# A helical minibinder against a Bacteroidota MIP18 family-like protein

The starting design is a helical, 70-residue minibinder that rests its second and third helices on a MIP18 family-like domain-containing protein from Bacteroidota. Every structure and binding effect described here is predicted by computation, not measured.

Target sequence: MIISLTEPYSNEKLKAQQALYNVIDPELFVNVVDLGLIYEIAFGDDDSISVTMTLSTPHCPMGEAITNGVKNALEMTFPGKKADINLTFDPPWSFEMLTEEGRAQLGV

Starting design: NFLKFLKKFFSYIMKHMNKKELKKRIKEMKKIKNILAELYKKNGKSKEIQEKLLVFMKFRQRAKQLVKAQ

This is the structural model for those sequences.
């Protein structure tokens, strides 16, 4: 995910991204940011956080643990805000979405 | 299917391996992973090859965690 410094809520989006580095995929043991699982983070004027994200496979048995981890990390970082997870597989996840660090940790 | 069979087989085998055996398998898995990664690149980043590679990476990561638990 790329955050423009001129877009709305850019400071909050950067803070959110930093918090998500602590959310680890329990099968791959790489954080969700370096896996490229986070497609978008949107902040609403109504104290809402909307996260559009994916999983490495559509039927990941650890999917709920990952999405709950994202929700909890954001709600701890932004007290008083409610995080909603919008799980999508369009576009489907691929290795092209890994960061350089994610690639190094997986050896791809 | 084949991938589900591999998951069950490797999970069972790895639970009963000692640290030395697990480390040997991790090294062997790295060689196979590298072959799959090259096939992924050469075959237009095929979704089928990606799925196999992802399963294999999950097995290798699980083996690494079992080594740490010993």
């Amino acid at each position: 995910m790329i955050i423009s410094l001129t877009e709305p809520y850019s400071n909050e989006k950067l803070k959110a991204q930093q918090a998500l580095y602590n959310v680890i995929d329990p099968e791959l043991f790489v954080n969700v940011v370096d896996l490229g699982l986070i497609y978008e983070i949107a902040f609403g004027d109504d104290d809402s956080i909307s996260v559009t994200m994916t999983l490495s496979t559509p039927h990941c048995p650890m999917g709920e643990a990952i999405t709950n981890g994202v929700k909890n990390a954001l709600e701890m970082t932004f007290p008083g805000k409610k995080a909603d997870i919008n799980l999508t597989f369009d576009p489907p996840w691929s290795f092209e979405m890994l960061t350089e660090e994610g690639r190094a940790q997986l050896g791809v | 299917n084949f991938l589900k069979f591999l998951k069950k087989f490797f999970s069972y085998i790895m639970k009963h391996m000692n640290k030395k055996e697990l480390k040997k398998r991790i090294k062997e898995m790295k060689k196979i992973k590298n072959i799959l990664a090259e096939l992924y690149k050469k075959n237009g980043k095929s979704k089928e090859i990606q799925e196999k590679l992802l399963v294999f990476m999950k097995f290798r990561q699980r083996a690494k965690q079992l080594v740490k638990a010993q």

The binder's Tyr40, Gln50, Leu53, Leu54 and Met57 gather around target Phe95. Further along helix 3, Lys58, Gln61 and Gln65 follow the target loop of Glu27, Leu28 and Phe29. Binder Lys45 and Lys58 form salt bridges with target Glu96 and Glu27, respectively, and binder Lys33 hydrogen-bonds to the backbone of target Gly107.

Each round alters the incumbent, the best design so far, and is compared with it. Changes always refer to binder residues.

## The two contacting helices

Round 1 makes two changes in helix 3, M57N/Q65L, and the result is predicted to bind more weakly. In the incumbent, Met57 lies against target Phe95 and Leu106, and Gln65 against target Phe29. The variant cannot be placed reliably on the target. A short, polar asparagine plausibly suits that greasy patch less well than methionine, but this round cannot separate the two changes.

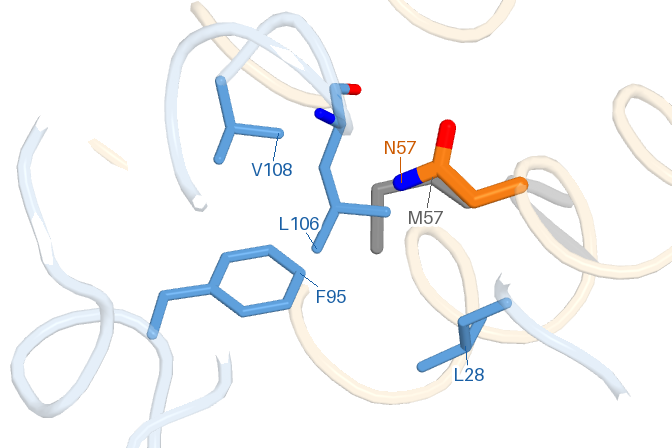
M57N is shown with target Leu28, Phe95, Leu106 and Val108, with the old side chain gray, the new one orange and target residues blue. Only one of the repeated predictions is pictured each time, with dashes for its possible hydrogen bonds; the description keeps to bonds found in a majority of the models.

Round 2 tries A37Y in helix 2, which is expected to be a much stronger binder and becomes the incumbent. Ala37 has no lasting contact, whereas tyrosine reaches target Val108 and hydrogen-bonds to target Arg103. Binder Met57 also picks up target Val108 and binder Gln61 picks up target Leu106, while binder Gln50 loses its packing on target Ser94. Tyrosine probably suits the site because it offers both a ring for nonpolar contact and a hydroxyl for a polar partner.

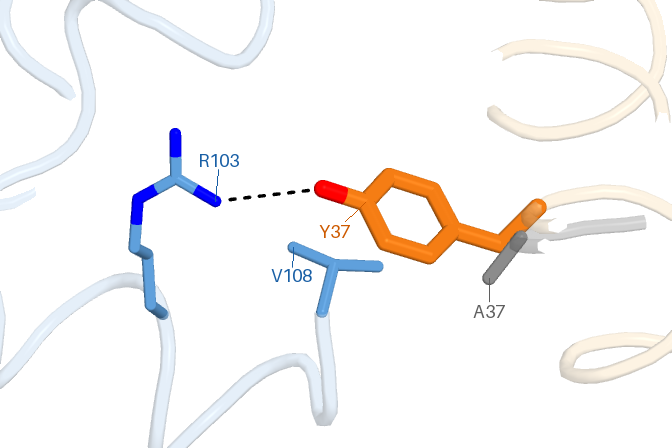
A37Y is shown with target Arg103 and Val108.

In round 3, K52I leaves predicted binding about the same and is not kept. Although position 52 is in helix 3, neither lysine nor isoleucine engages the target, so the added hydrophobic surface has no apparent partner.

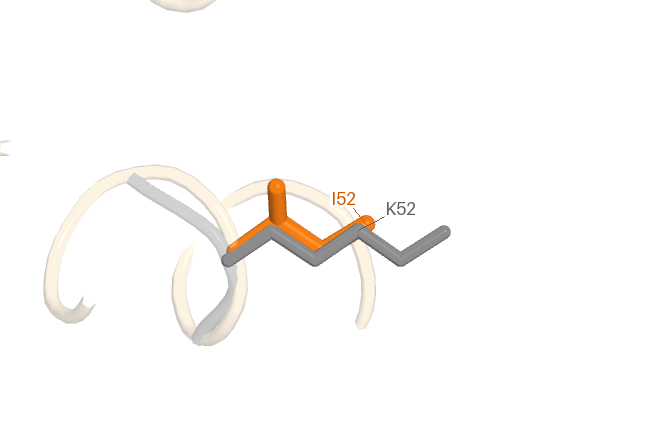
K52I is shown, with no target residue close enough to draw.

Round 4 takes Q65L by itself and is expected to give a weaker binder, so Gln65 stays. Both side chains rest against target Phe29, and the contacts do not explain the difference. This change could account for some of the loss in round 1, though the incumbent has changed since then.

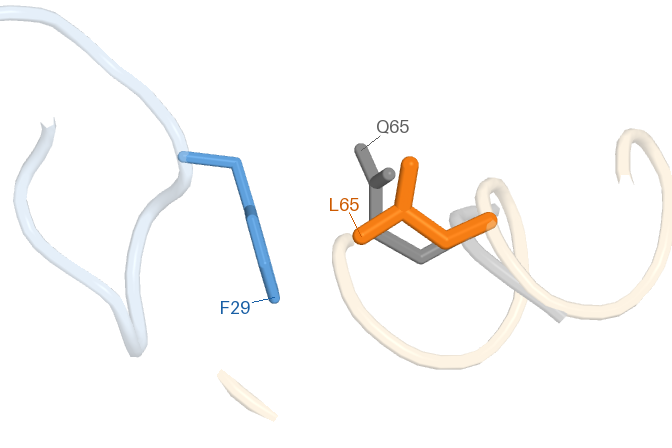
Q65L is shown with target Phe29.

## The end of helix 2, the connecting loop and early helix 3

K42A, in round 5, makes no real difference to predicted binding and is set aside. This helix 2 position holds no steady contact with the target as either lysine or alanine.

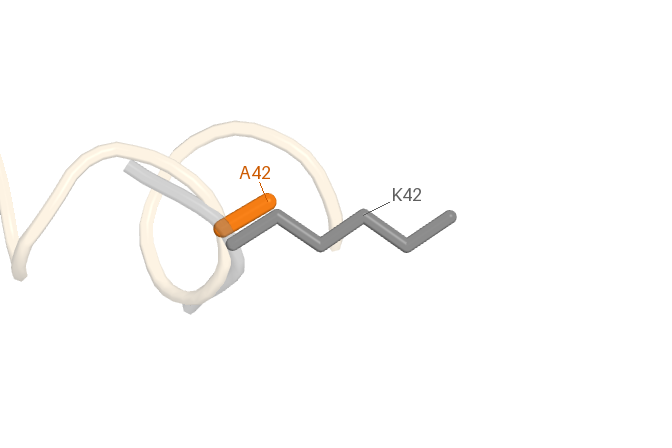
K42A is shown, with no target residue within drawing range.

Round 6 puts K45G in the loop between helices 2 and 3, and expected binding is essentially unchanged. Lys45 lies against target Glu96 and forms a salt bridge with it, and glycine gives up both interactions. The bridge therefore seems to add little, as is common for charge pairs exposed to water. The incumbent retains Lys45.

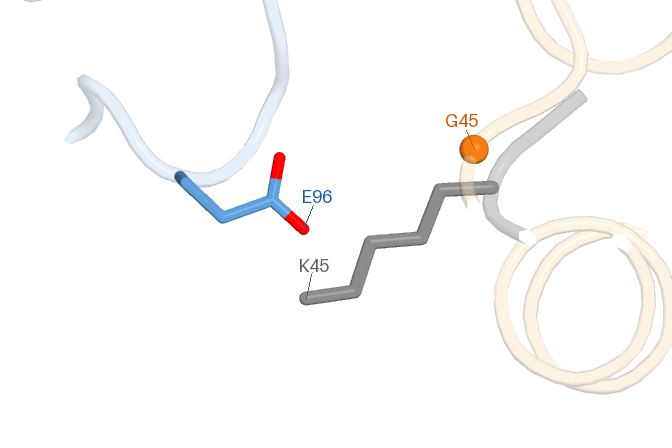
K45G is shown with target Glu96.

Round 7 combines K47M/L53V in helix 3, and this design is predicted to bind more tightly, so both changes carry forward. Lys47 only grazes target Pro92, while methionine settles against its nonpolar ring. Val53 keeps the contact that leucine makes with target Phe95, using a shorter side chain. Elsewhere, binder Lys33 gains a hydrogen bond to the backbone of target Leu106 but stops packing on target Gly107, and binder Gln61 loses target Leu106. The gain cannot be assigned to either change alone.

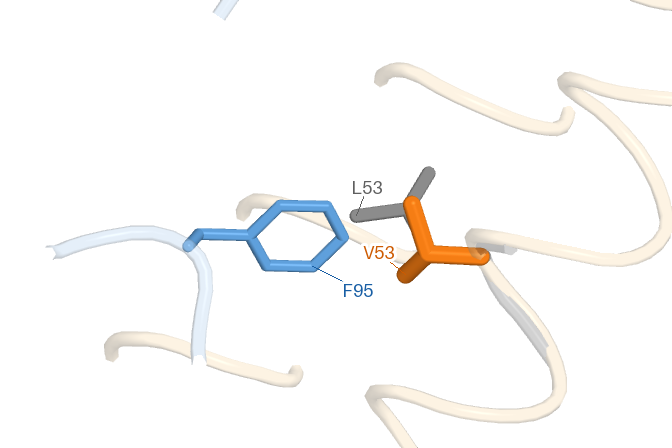
L53V is shown with target Phe95.

With M47Q in round 8, predicted binding stays about level, and Met47 remains. Glutamine only brushes target Pro92 and Trp93, so methionine's closer fit on the proline appears dispensable. That hints at a role for Val53 in round 7, without isolating it.

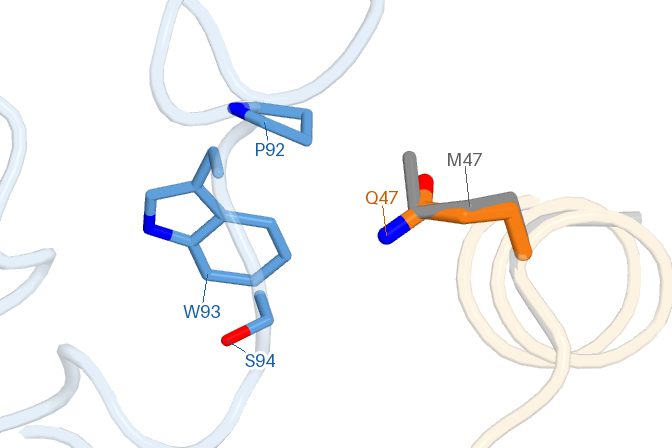
M47Q is shown with target Pro92, Trp93 and Ser94.

## Helix 2 and the binder's N-terminal part

Round 9 restores the starting residue with Y37A, and the variant is predicted to bind far more weakly. In the incumbent, Tyr37 presses against target Phe95 and Val108, while alanine scarcely reaches target Gly107 and Val108. Other contacts shift too: binder Met57 leaves target Phe95, and binder Gln50 leaves target Trp93 and hydrogen-bonds to the backbone of target Phe95 instead. New contacts from binder Met47 to target Ser94 and from binder Lys58 to target Ser56 evidently do not compensate. Tyr37 stays, and may help seat its neighbors as well as making contacts itself.

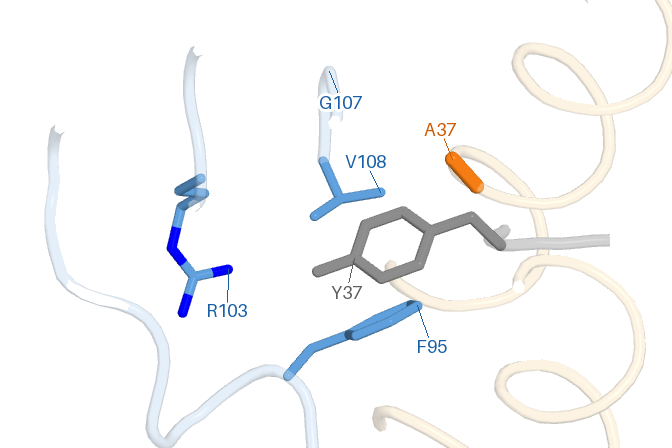
Y37A is shown with target Phe95, Arg103, Gly107 and Val108.

Round 10 moves to helix 1 with K4G, which has little effect on expected binding and is not adopted. Lys4 lies against target His59 in the incumbent and glycine loses that contact, suggesting that it bears little load.

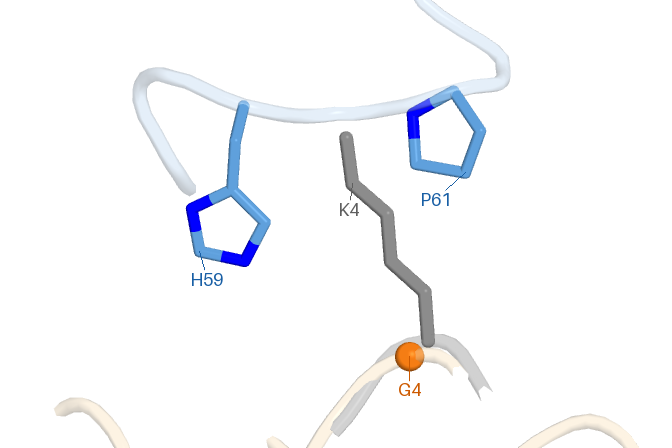
K4G is shown with target His59 and Pro61.

In round 11, M29A is expected to make a stronger binder, and it becomes the incumbent. Neither methionine nor alanine at this helix 2 position has a steady target contact. The only gain seen is that binder Gln61 again meets target Leu106. The smaller, helix-favoring alanine may let the helices settle differently, but the contacts do not establish a cause.

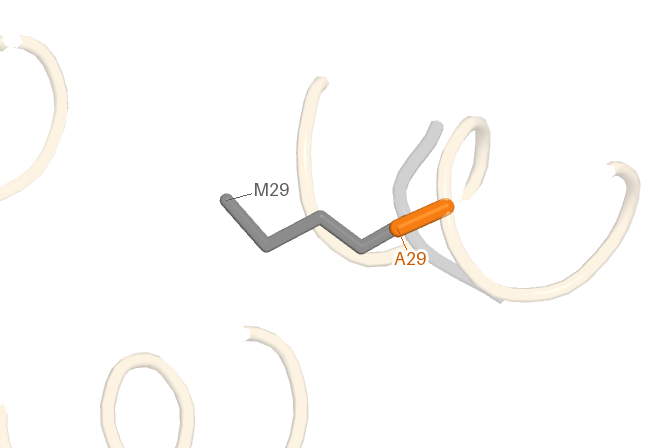
M29A is shown, with no target residue near enough to appear.

N1S, in round 12, is predicted to bind about as well as the incumbent and is left out. The binder's first residue makes no sustained contact with the target in either form.

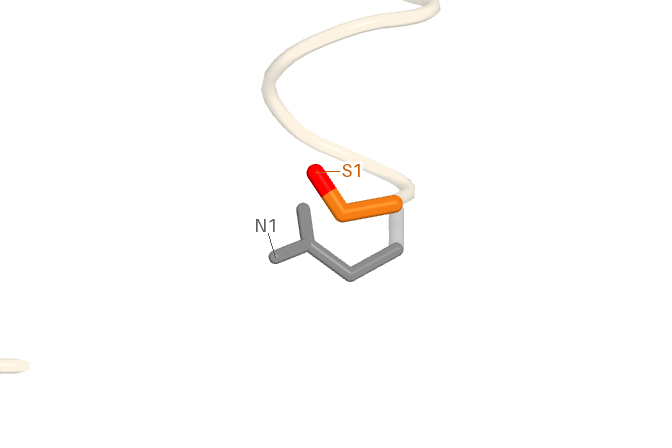
N1S is shown, with no target residue close enough to draw.

Round 13 introduces N34D in helix 2, with no appreciable shift in predicted binding. Asparagine and aspartate both just skim target Gly107, so the added negative charge seems to meet little that would favor or oppose it. Asn34 is retained.

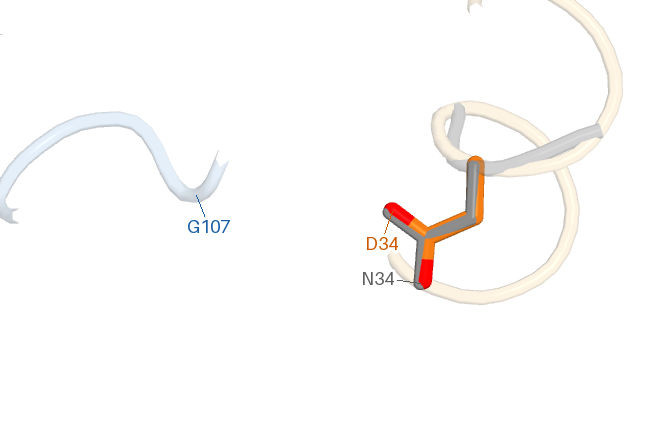
N34D is shown with target Gly107.

## The face around target Phe95

Round 14 pairs Y37I/K45M, and the variant is expected to be a much weaker binder, so neither change is kept. The incumbent's Tyr37 contacts target Phe95 and Val108 and hydrogen-bonds to target Arg103, while its Lys45 pairs with target Glu96. No dependable binding arrangement emerges for the variant. Since K45G is tolerated, the likelier cause is isoleucine, which lacks tyrosine's reach and hydroxyl, although it is not tested alone.

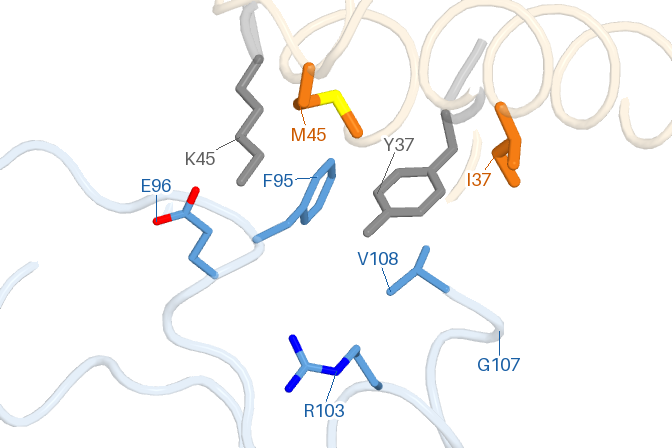
Y37I/K45M is shown with target Phe95, Glu96, Arg103, Gly107 and Val108.

In round 15, V53D is predicted to bind much more weakly and is discarded. Val53 sits against the ring of target Phe95, and with aspartate there the modelled complex becomes uncertain. A carboxylate pushed against a nonpolar ring would probably give up its water with nothing to replace it.

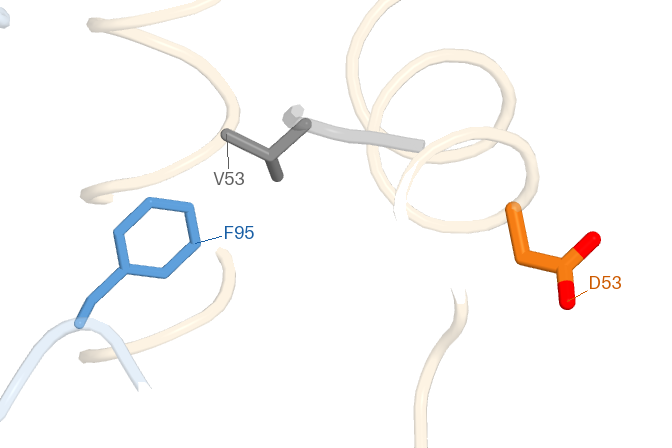
V53D, laid onto the earlier design's pose, is shown with target Phe95.

Round 16 tries V53E, also expected to be a far weaker binder, and Val53 stays. Again the position on the target is unresolved. Glutamate is longer and more helix-friendly than aspartate, so their shared outcome points to the charge beside target Phe95. Leucine and valine, both nonpolar, each pack there.

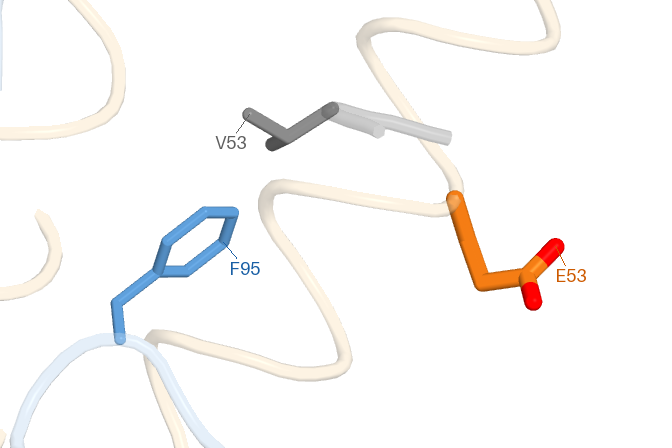
V53E, laid onto the earlier design's pose, is shown with target Phe95.

Y40L/M47L, in round 17, is predicted to bind far more weakly and is not carried forward. In the incumbent, Tyr40 lies on target Phe95 and hydrogen-bonds to target Glu96, and Met47 lies on target Pro92. The variant finds no trustworthy placement. Leucine can replace neither tyrosine's flat ring nor its hydroxyl, and position 47 accepts glutamine, so Y40L is the more likely cause. A poor fit of Leu47 cannot be excluded.

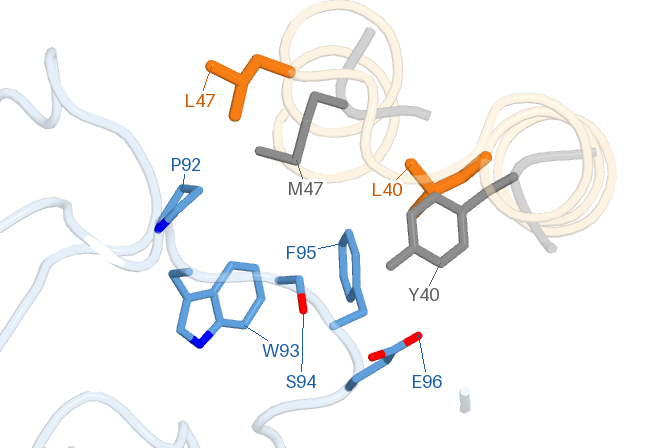
Y40L/M47L is shown with target Pro92, Trp93, Ser94, Phe95 and Glu96.

Round 18 shortens an acidic side chain in helix 2 with E38D, and expected binding hardly moves. Despite being next to binder Tyr37, neither residue holds a contact with the target. Glu38 remains.

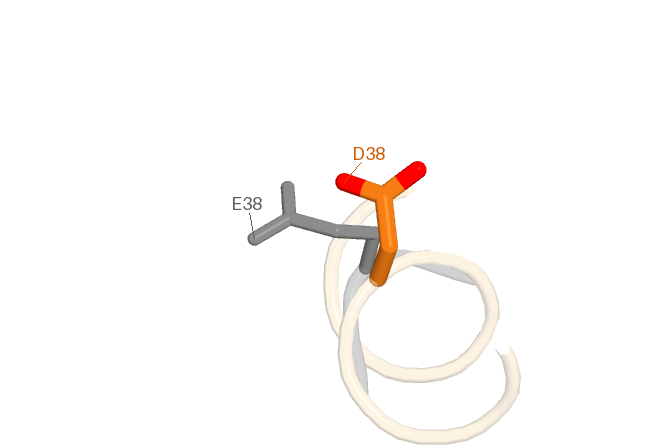
E38D is shown, with no target residue within drawing range.

In round 19, Y37E is expected to be a much weaker binder, and the incumbent stands. Glutamate still touches target Val108 but loses tyrosine's contact with target Phe95 and its hydrogen bond to target Arg103. Binder Lys33 also loses its bond to the backbone of target Leu106. No salt bridge with the arginine appears, so an opposite charge seems a poor substitute for the ring and hydroxyl.

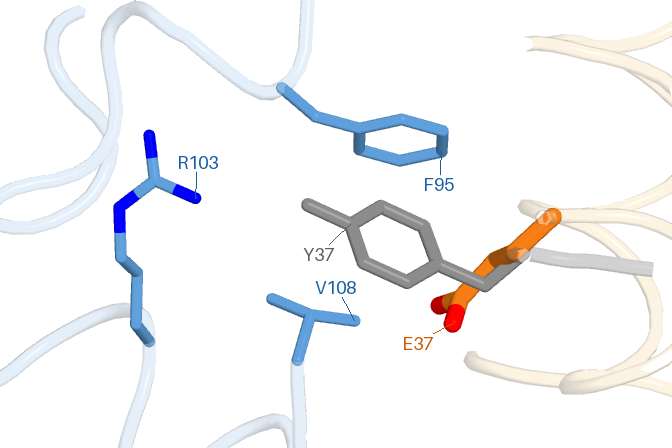
Y37E is shown with target Phe95, Arg103 and Val108.

## The whole interface

The best design overall comes from round 11 and carries M29A/A37Y/K47M/L53V. It is predicted to bind far more tightly than the starting design, with a confidently modelled interface.

Final design: NFLKFLKKFFSYIMKHMNKKELKKRIKEAKKIKNILYELYKKNGKSMEIQEKVLVFMKFRQRAKQLVKAQ

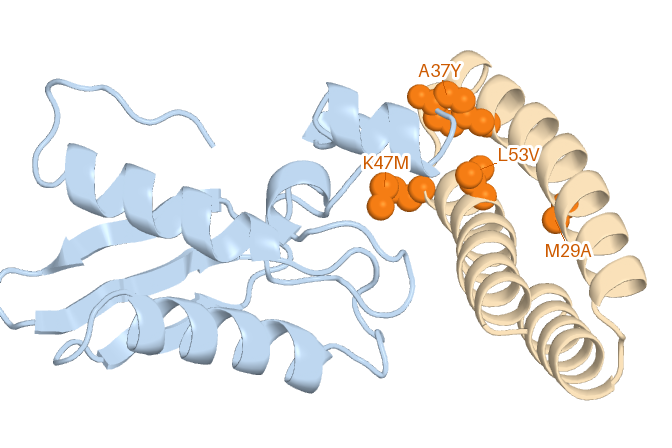
The whole final complex is shown with the target pale blue, the binder pale orange and the side chains that differ from the start as orange spheres.

The predictions favor a binder that surrounds target Phe95 with aromatic and aliphatic side chains. The clearest preference is for tyrosine at binder position 37, where it spans target Phe95 and Val108 and reaches target Arg103. Binder position 53 favors a nonpolar residue such as valine. Binder Tyr40 and Met57 look worth keeping, though each is altered only as part of a pair. Binder Gln50, Leu54, Lys58 and Gln61 extend the modelled interface to target Trp93, Glu27 and Leu28, but are never varied.

Toward the edges of the binder, the predictions prefer glutamine to leucine at position 65 and, for unclear reasons, alanine to methionine at 29. They are largely indifferent to the contacts of binder Lys4, Lys45 and Met47, and to the changes tried at positions 1, 34, 38, 42 and 52. What they disfavor most is an acidic residue at binder position 37 or 53, or the loss of the aromatic ring at 37.